# Side-chain substitutions in a minibinder against an Enterococcus mRNA interferase

The binder covers a surface of an Enterococcus mRNA interferase where helices and neighboring loop and strand segments present a mixture of basic and aromatic side chains. It is a 65-residue minibinder that faces this surface mainly with its first and third helices. All structures and outcomes here are computational predictions, untested by experiment.

Target sequence: MVRQGDILFIDLNPTKGNEMAKKRPCVVVSNDYYNKSFNTVLVMPISSSKKYLEEKFVRSNAFQTVTETQKSKVQGTILCQHIRSVDLLHRSNLEVVDTVTAEMKERLSEITKYFF

Starting binder sequence: QFYDEEVLQELLEGAMFAKTGKEYEDLSEEEKEKGREFLKKFKELDKKKPLTLKDFFREFKEFFA

Folding the sequences together gives this model.
């Protein structure tokens, strides 16, 4: 069962043609009640681009630097403004590869409220 | 304070994607113009009183309501 704070590789490409999209690590930010009540979950993508290490991005709460995860398998920057609804059955293999820390989970929960 | 143009543009692009499902380059010219108008308004407000990320998305929602 996928839970809030879980990280999965998800196909976020809307498929506009024949280009092969690569799956990206994403963190589930919808709570367990939401995840049970809807066919989709809310996720935020994680970018490995080094540009988000620049101070101007690090200072903004929209760009959350991930240096620690429960299994130490994922690093990067959570792009909170790219929150999106995803059907995990059709866009992932449902494999949870990591989970954010409890502190990050709480922080993302607060940021998610800005969109509602 | 939101004084860096690249950061503001990335915030706008994310907000527009959340609203429309389109990447910024796929938005209509009308949508892009409204985005530029929003950033102009937001920057003016941020100069008068420092605004937060929460304020950014609140103002975005009101502007595009």
């Amino acid at each position: 069962m996928v839970r809030q704070g879980d990280i999965l590789f998800i196909d976020l490409n809307p498929t506009k043609g024949n280009e092969m999209a690569k799956k990206r690590p994403c963190v589930v930010v919808s709570n367990d009640y939401y995840n049970k009540s809807f066919n989709t979950v809310l996720v935020m993508p994680i970018s490995s681009s080094k540009k988000y290490l620049e101070e101007k991005f690090v200072r903004s709460n929209a760009f959350q630097t991930v240096t620690e995860t429960q299994k130490s398998k994922v690093q990067g920057t959570i792009l909170c403004q790219h929150i999106r609804s995803v059907d995990l059955l059709h866009r992932s293999n449902l494999e949870v590869v990591d989970t954010v820390t409890a502190e990050m989970k709480e922080r993302l929960s607060e940021i998610t409220k800005y969109f509602f | 304070q939101f004084y860096d143009e690249e950061v503001l543009q990335e915030l706008l692009e994310g907000a527009m994607f959340a609203k429309t499902g389109k990447e910024y380059e796929d938005l209509s010219e009308e949508e892009k113009e409204k985005g530029r108008e929003f950033l102009k308004k937001f920057k003016e407000l941020d100069k008068k009183k420092p605004l937060t990320l929460k304020d950014f998305f609140r103002e975005f929602k009101e502007f595009f309501a």

Each variant carries substitutions in the binder and is compared with the parent sequence, the best design up to that point.

## 1. D4Q and E6L

Binder D4, in the N-terminal loop, and E6, in helix 1, both form salt bridges with target K56, and E6 also touches target F57. With D4Q and E6L, the modelled interface deteriorates. No reliable pose emerges, plausibly because K56 loses both acidic partners.

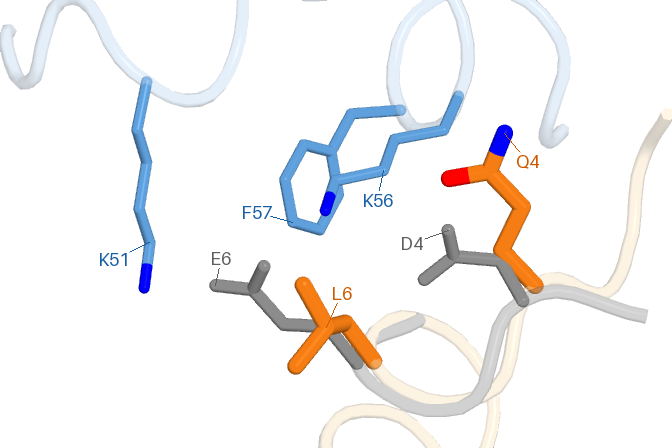
D4Q and E6L overlaid on the parent pose, with old side chains gray, new ones orange and target K51, K56 and F57 blue. Each close-up shows one of several predicted models, with close polar atoms joined by dashes; the text follows the consensus of the predictions, so the two can differ.

## 2. E6Q and L53R

E6Q neutralizes a partner of target K56, while L53R replaces a helix 3 leucine resting against target N61, A62 and Y114. The variant is predicted to bind more weakly. Its placement is uncertain, and either the lost acid or the long, charged arginine could be responsible.

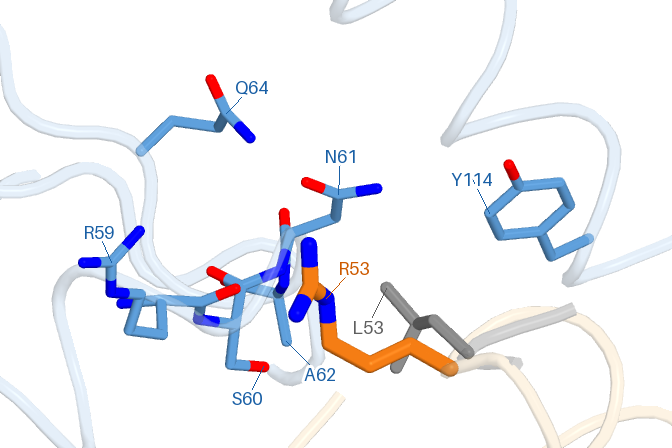
L53R overlaid on the parent pose, near target N61, A62 and Y114.

## 3. E10W and K54F

In helix 1, E10 pairs with target K51, hydrogen-bonds to target Y52 and lies against target Y52, F57 and F63. In helix 3, K54 touches target Y114. Together, E10W and K54F are predicted to destabilize the complex. New contacts cannot be assigned, but tryptophan cannot reproduce the salt bridge, which may contribute.

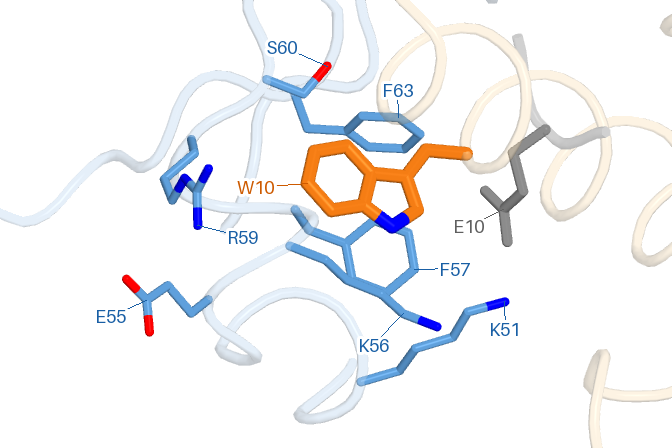
E10W among target residues including K51, F57 and F63.

## 4. G14S and F57H

G14S adds a side chain where helix 1 grazes target Q81 and H82, and F57H alters a helix 3 ring lying against target Q81, Y114 and F115. Predicted binding is weaker, with no dependable pose. Crowding by serine and the greater polarity of histidine are both possible causes.

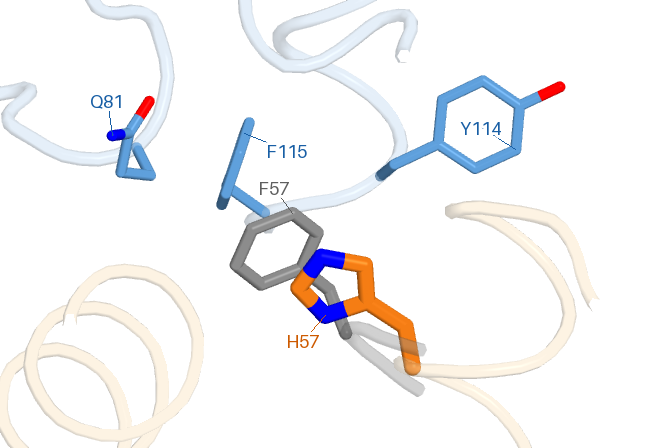
Binder F57H beside target Q81, Y114 and F115.

## 5. E10L and L53R

E10L replaces the polar partner of target K51 and Y52, and L53R again changes the leucine beside target N61, A62 and Y114. The modelled interface deteriorates, leaving the binder's position unresolved. L53R is shared with variant 2, but it accompanies the loss of an acid both times, so its own effect is unknown.

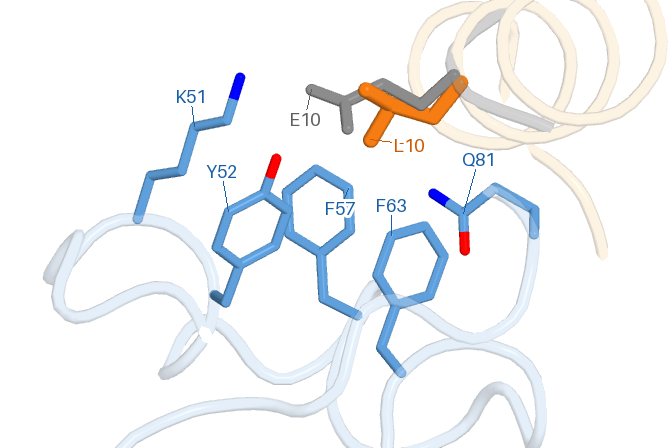
E10L overlaid on the parent pose, near target K51, Y52 and F63.

## 6. F17Y

F17Y adds a hydroxyl to the helix 1 ring that rests on target R84. Predicted binding is essentially unchanged, and the parent sequence stays. Tyrosine keeps the same contact, suggesting that either ring suits the arginine.

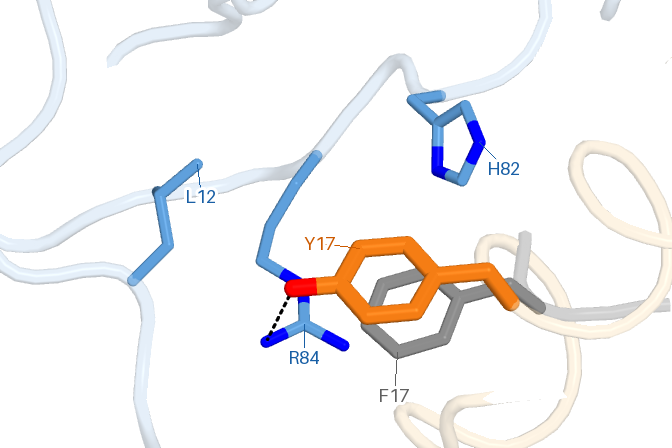
F17Y beside target L12, H82 and R84.

## 7. Y3F

Y3F removes a hydroxyl from an N-terminal loop residue with no consistent target contact. The modelled interface is about as good as before, and the substitution is not kept. F3 also finds no steady partner. Elsewhere, binder E23 gains a salt bridge to target R84, perhaps offset as binder L11 leaves target F63 and binder F57 leaves target Q81.

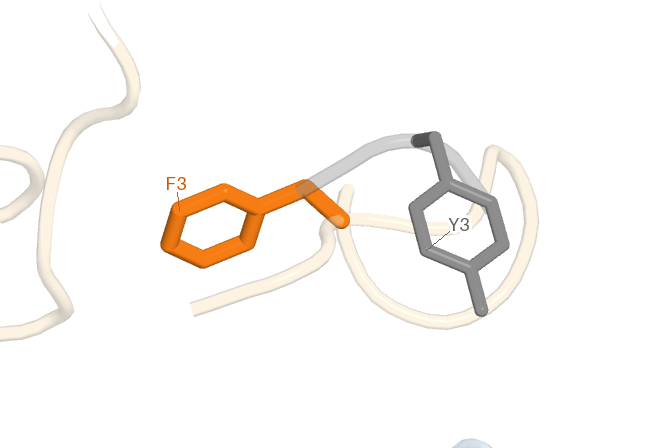
Y3F, with no target residue near enough to draw.

## 8. F17Y and A18I

F17Y, beside target R84, now comes with A18I, at a helix 1 position that only brushes target Q81 and I83. This variant is predicted to bind far more tightly and becomes the parent sequence.

Y17 stays on R84, while I18 sits against target I83 and F115. Because F17Y alone changes little, the gain points to A18I, at least alongside tyrosine. Its larger, branched side chain probably fills hydrophobic space that alanine leaves empty. Binder F2 also gains a backbone hydrogen bond to target R59, binder E23 pairs with target R84, and binder L11 shifts from target F63 to Q81. Binder E10 and F57 lose contact with target F57 and Q81, respectively.

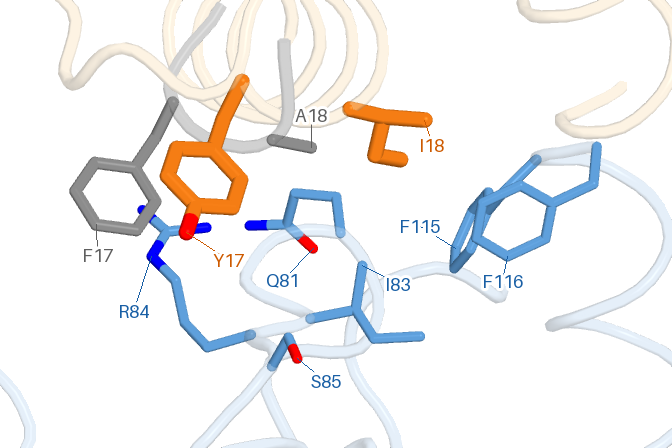
F17Y and A18I near target I83, R84, F115 and F116.

## 9. L53F

L53F enlarges the helix 3 side chain that meets target N61, A62 and Y114. The modelled interface deteriorates sharply. F53 keeps those neighbors and adds target Q81, I111 and F115, while binder V7 reaches target F63. These extra contacts do not explain the result, although the rigid ring may fit less comfortably than leucine.

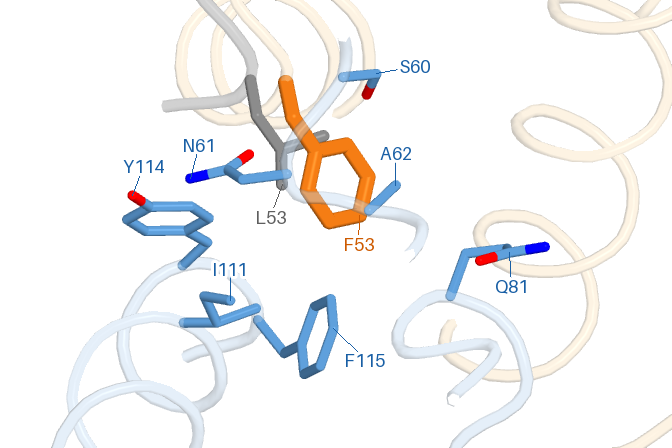
L53F among target N61, A62, Q81, I111, Y114 and F115.

## 10. F57W and K61F

On helix 3, binder F57 contacts target Y114 and F115, and K61 hydrogen-bonds to the Y114 backbone. Combining F57W with K61F is predicted to destabilize the complex greatly. No trustworthy pose remains. Tryptophan may be too bulky, and a phenylalanine side chain cannot donate the hydrogen bond, but the effects cannot be separated.

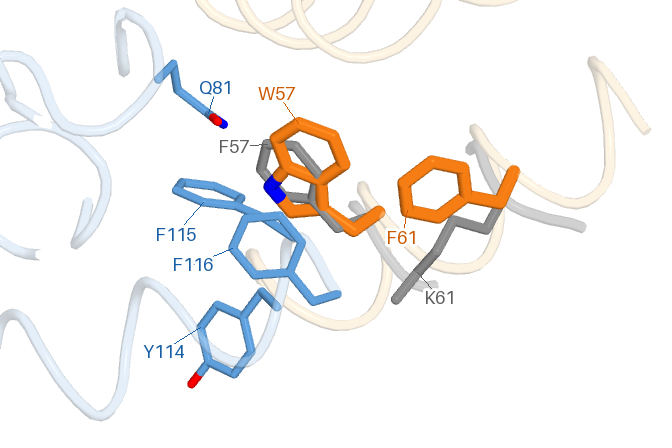
Binder F57W and K61F near target Y114, F115 and F116.

## 11. Y3F

Y3F is now made in the parent sequence carrying Y17 and I18, where Y3 still lacks a steady partner. The modelled interface improves, and the substitution is carried forward. F3 rests on target S60, and binder F2 settles against target R59. Given the neutral result in variant 7, the less polar ring seems to help only once the loop lies close to the target.

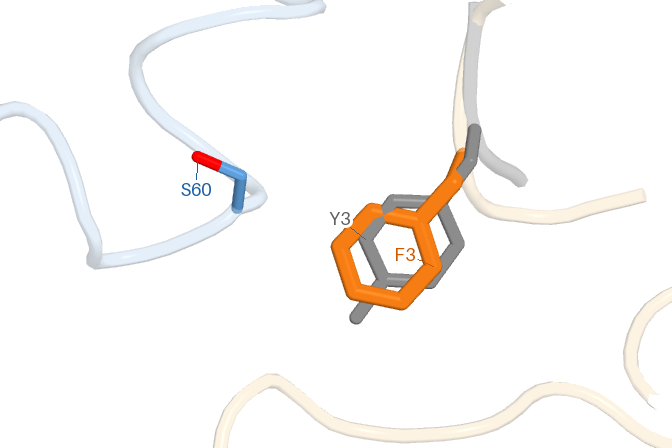
Y3F beside target S60.

## 12. V7A

V7A trims a helix 1 side chain tucked against target K56 and F57. The variant is predicted to bind much more weakly and cannot be placed reliably. Valine's methyl groups probably supply close packing that alanine is too short to provide.

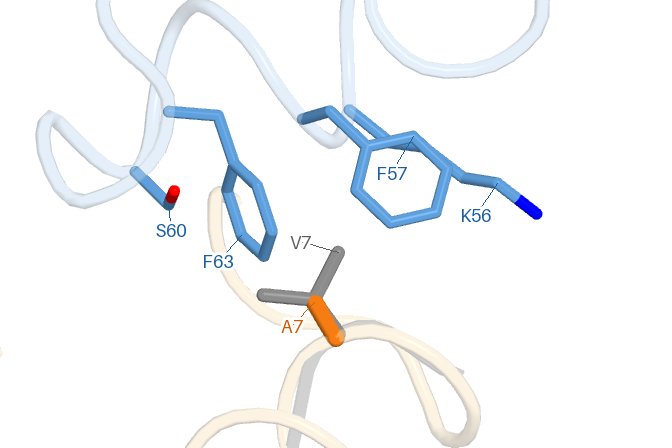
V7A overlaid on the parent pose, near target K56, F57, S60 and F63.

## 13. E23L and D26V

E23L and D26V replace two loop acids, of which E23 pairs with target R84 and D26 has no regular target contact. The modelled interface deteriorates markedly. L23 only skims target P14 and R84, V26 remains unengaged, and binder F2 and F3 lose their packing against target R59 and S60. The missing salt bridge is a likely contributor, though D26V could also disturb the loop.

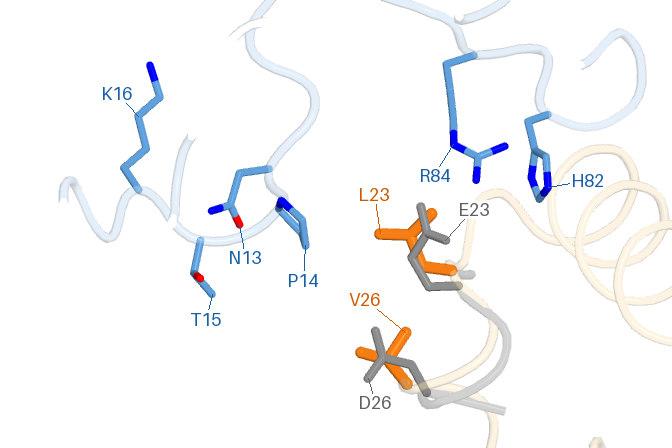
E23L and D26V with target residues including P14 and R84.

## 14. F57K

F57K exchanges the binder ring against target Y114 and F115 for lysine. The substitution is predicted to destabilize the complex severely. Although the pose is undefined, the result suggests that this aromatic patch needs a nonpolar partner.

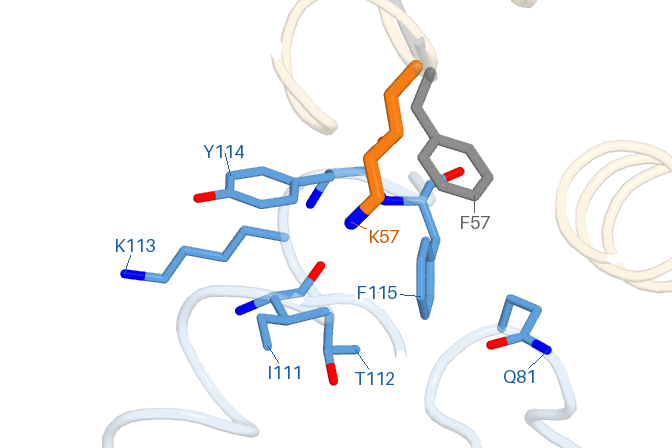
Binder F57K overlaid on the parent pose, near target I111, Y114 and F115.

## 15. F2W

F2W enlarges a loop residue that lies against target R59 and hydrogen-bonds to it through the binder backbone. Predicted binding hardly changes, so the parent sequence is retained. W2 preserves both interactions and adds a hydrogen bond to the R59 backbone, which may do little more than replace one to water.

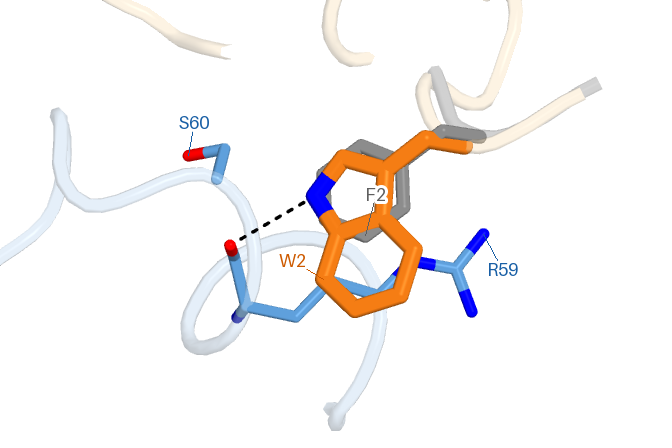
F2W beside target R59 and S60.

## 16. E6F and E23K

Binder E6 now bridges target K51 and K56 and touches target F57, while binder E23 pairs with target R84. With E6F and E23K, predicted binding is far weaker and no clear pose is found. Removing one negative charge and reversing another probably suits these basic sites poorly, though neither change is isolated.

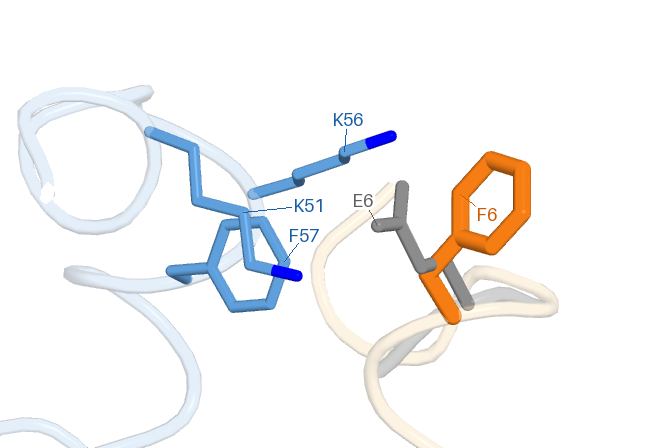
E6F overlaid on the parent pose, near target K51, K56 and F57.

## 17. Y17P

Y17P puts proline in place of the helix 1 ring on target R84. The modelled interface deteriorates. P17 still touches R84, but binder I18 loses a contact with target F116. Proline lacks a backbone amide hydrogen and may distort the helix that positions I18.

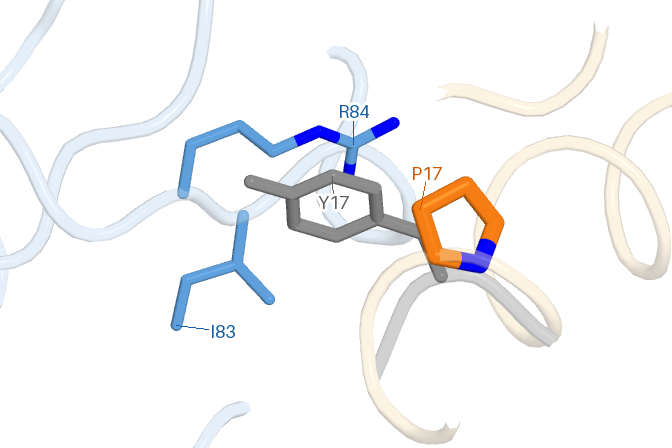
Y17P beside target I83 and R84.

## The resulting design and what the target favors

The best design is variant 11, which carries Y3F, F17Y and A18I. Its interface is modelled with confidence, and it is predicted to bind far more tightly than the starting binder.

Final binder sequence: QFFDEEVLQELLEGAMYIKTGKEYEDLSEEEKEKGREFLKKFKELDKKKPLTLKDFFREFKEFFA

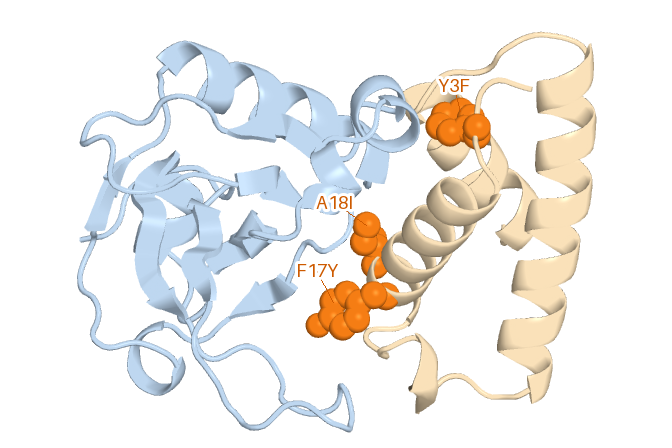
The final complex, with the target pale blue, the binder pale orange and the Y3F, F17Y and A18I side chains as orange spheres.

The predictions favor well-fitted hydrophobic side chains on the binder: isoleucine at 18 against target I83, F115 and F116, valine at 7 against target K56 and F57, leucine at 53 against target N61, A62 and Y114, and phenylalanine at 57 against target Y114 and F115. Phenylalanine at 3 helps once Y17 and I18 are present. Position 2 accepts phenylalanine or tryptophan, and position 17 does equally well with phenylalanine or tyrosine in the starting design.

Around this packing, the predictions favor keeping binder D4, E6 and E10 opposite target K51 and K56, binder E23 opposite target R84, and binder K54 and K61 beside target Y114, although this evidence comes from paired substitutions. They argue against removing those acids, shrinking position 7, placing proline at 17, or adding bulk or charge at 53 and 57. A side chain that touches more of the target does not necessarily improve predicted binding.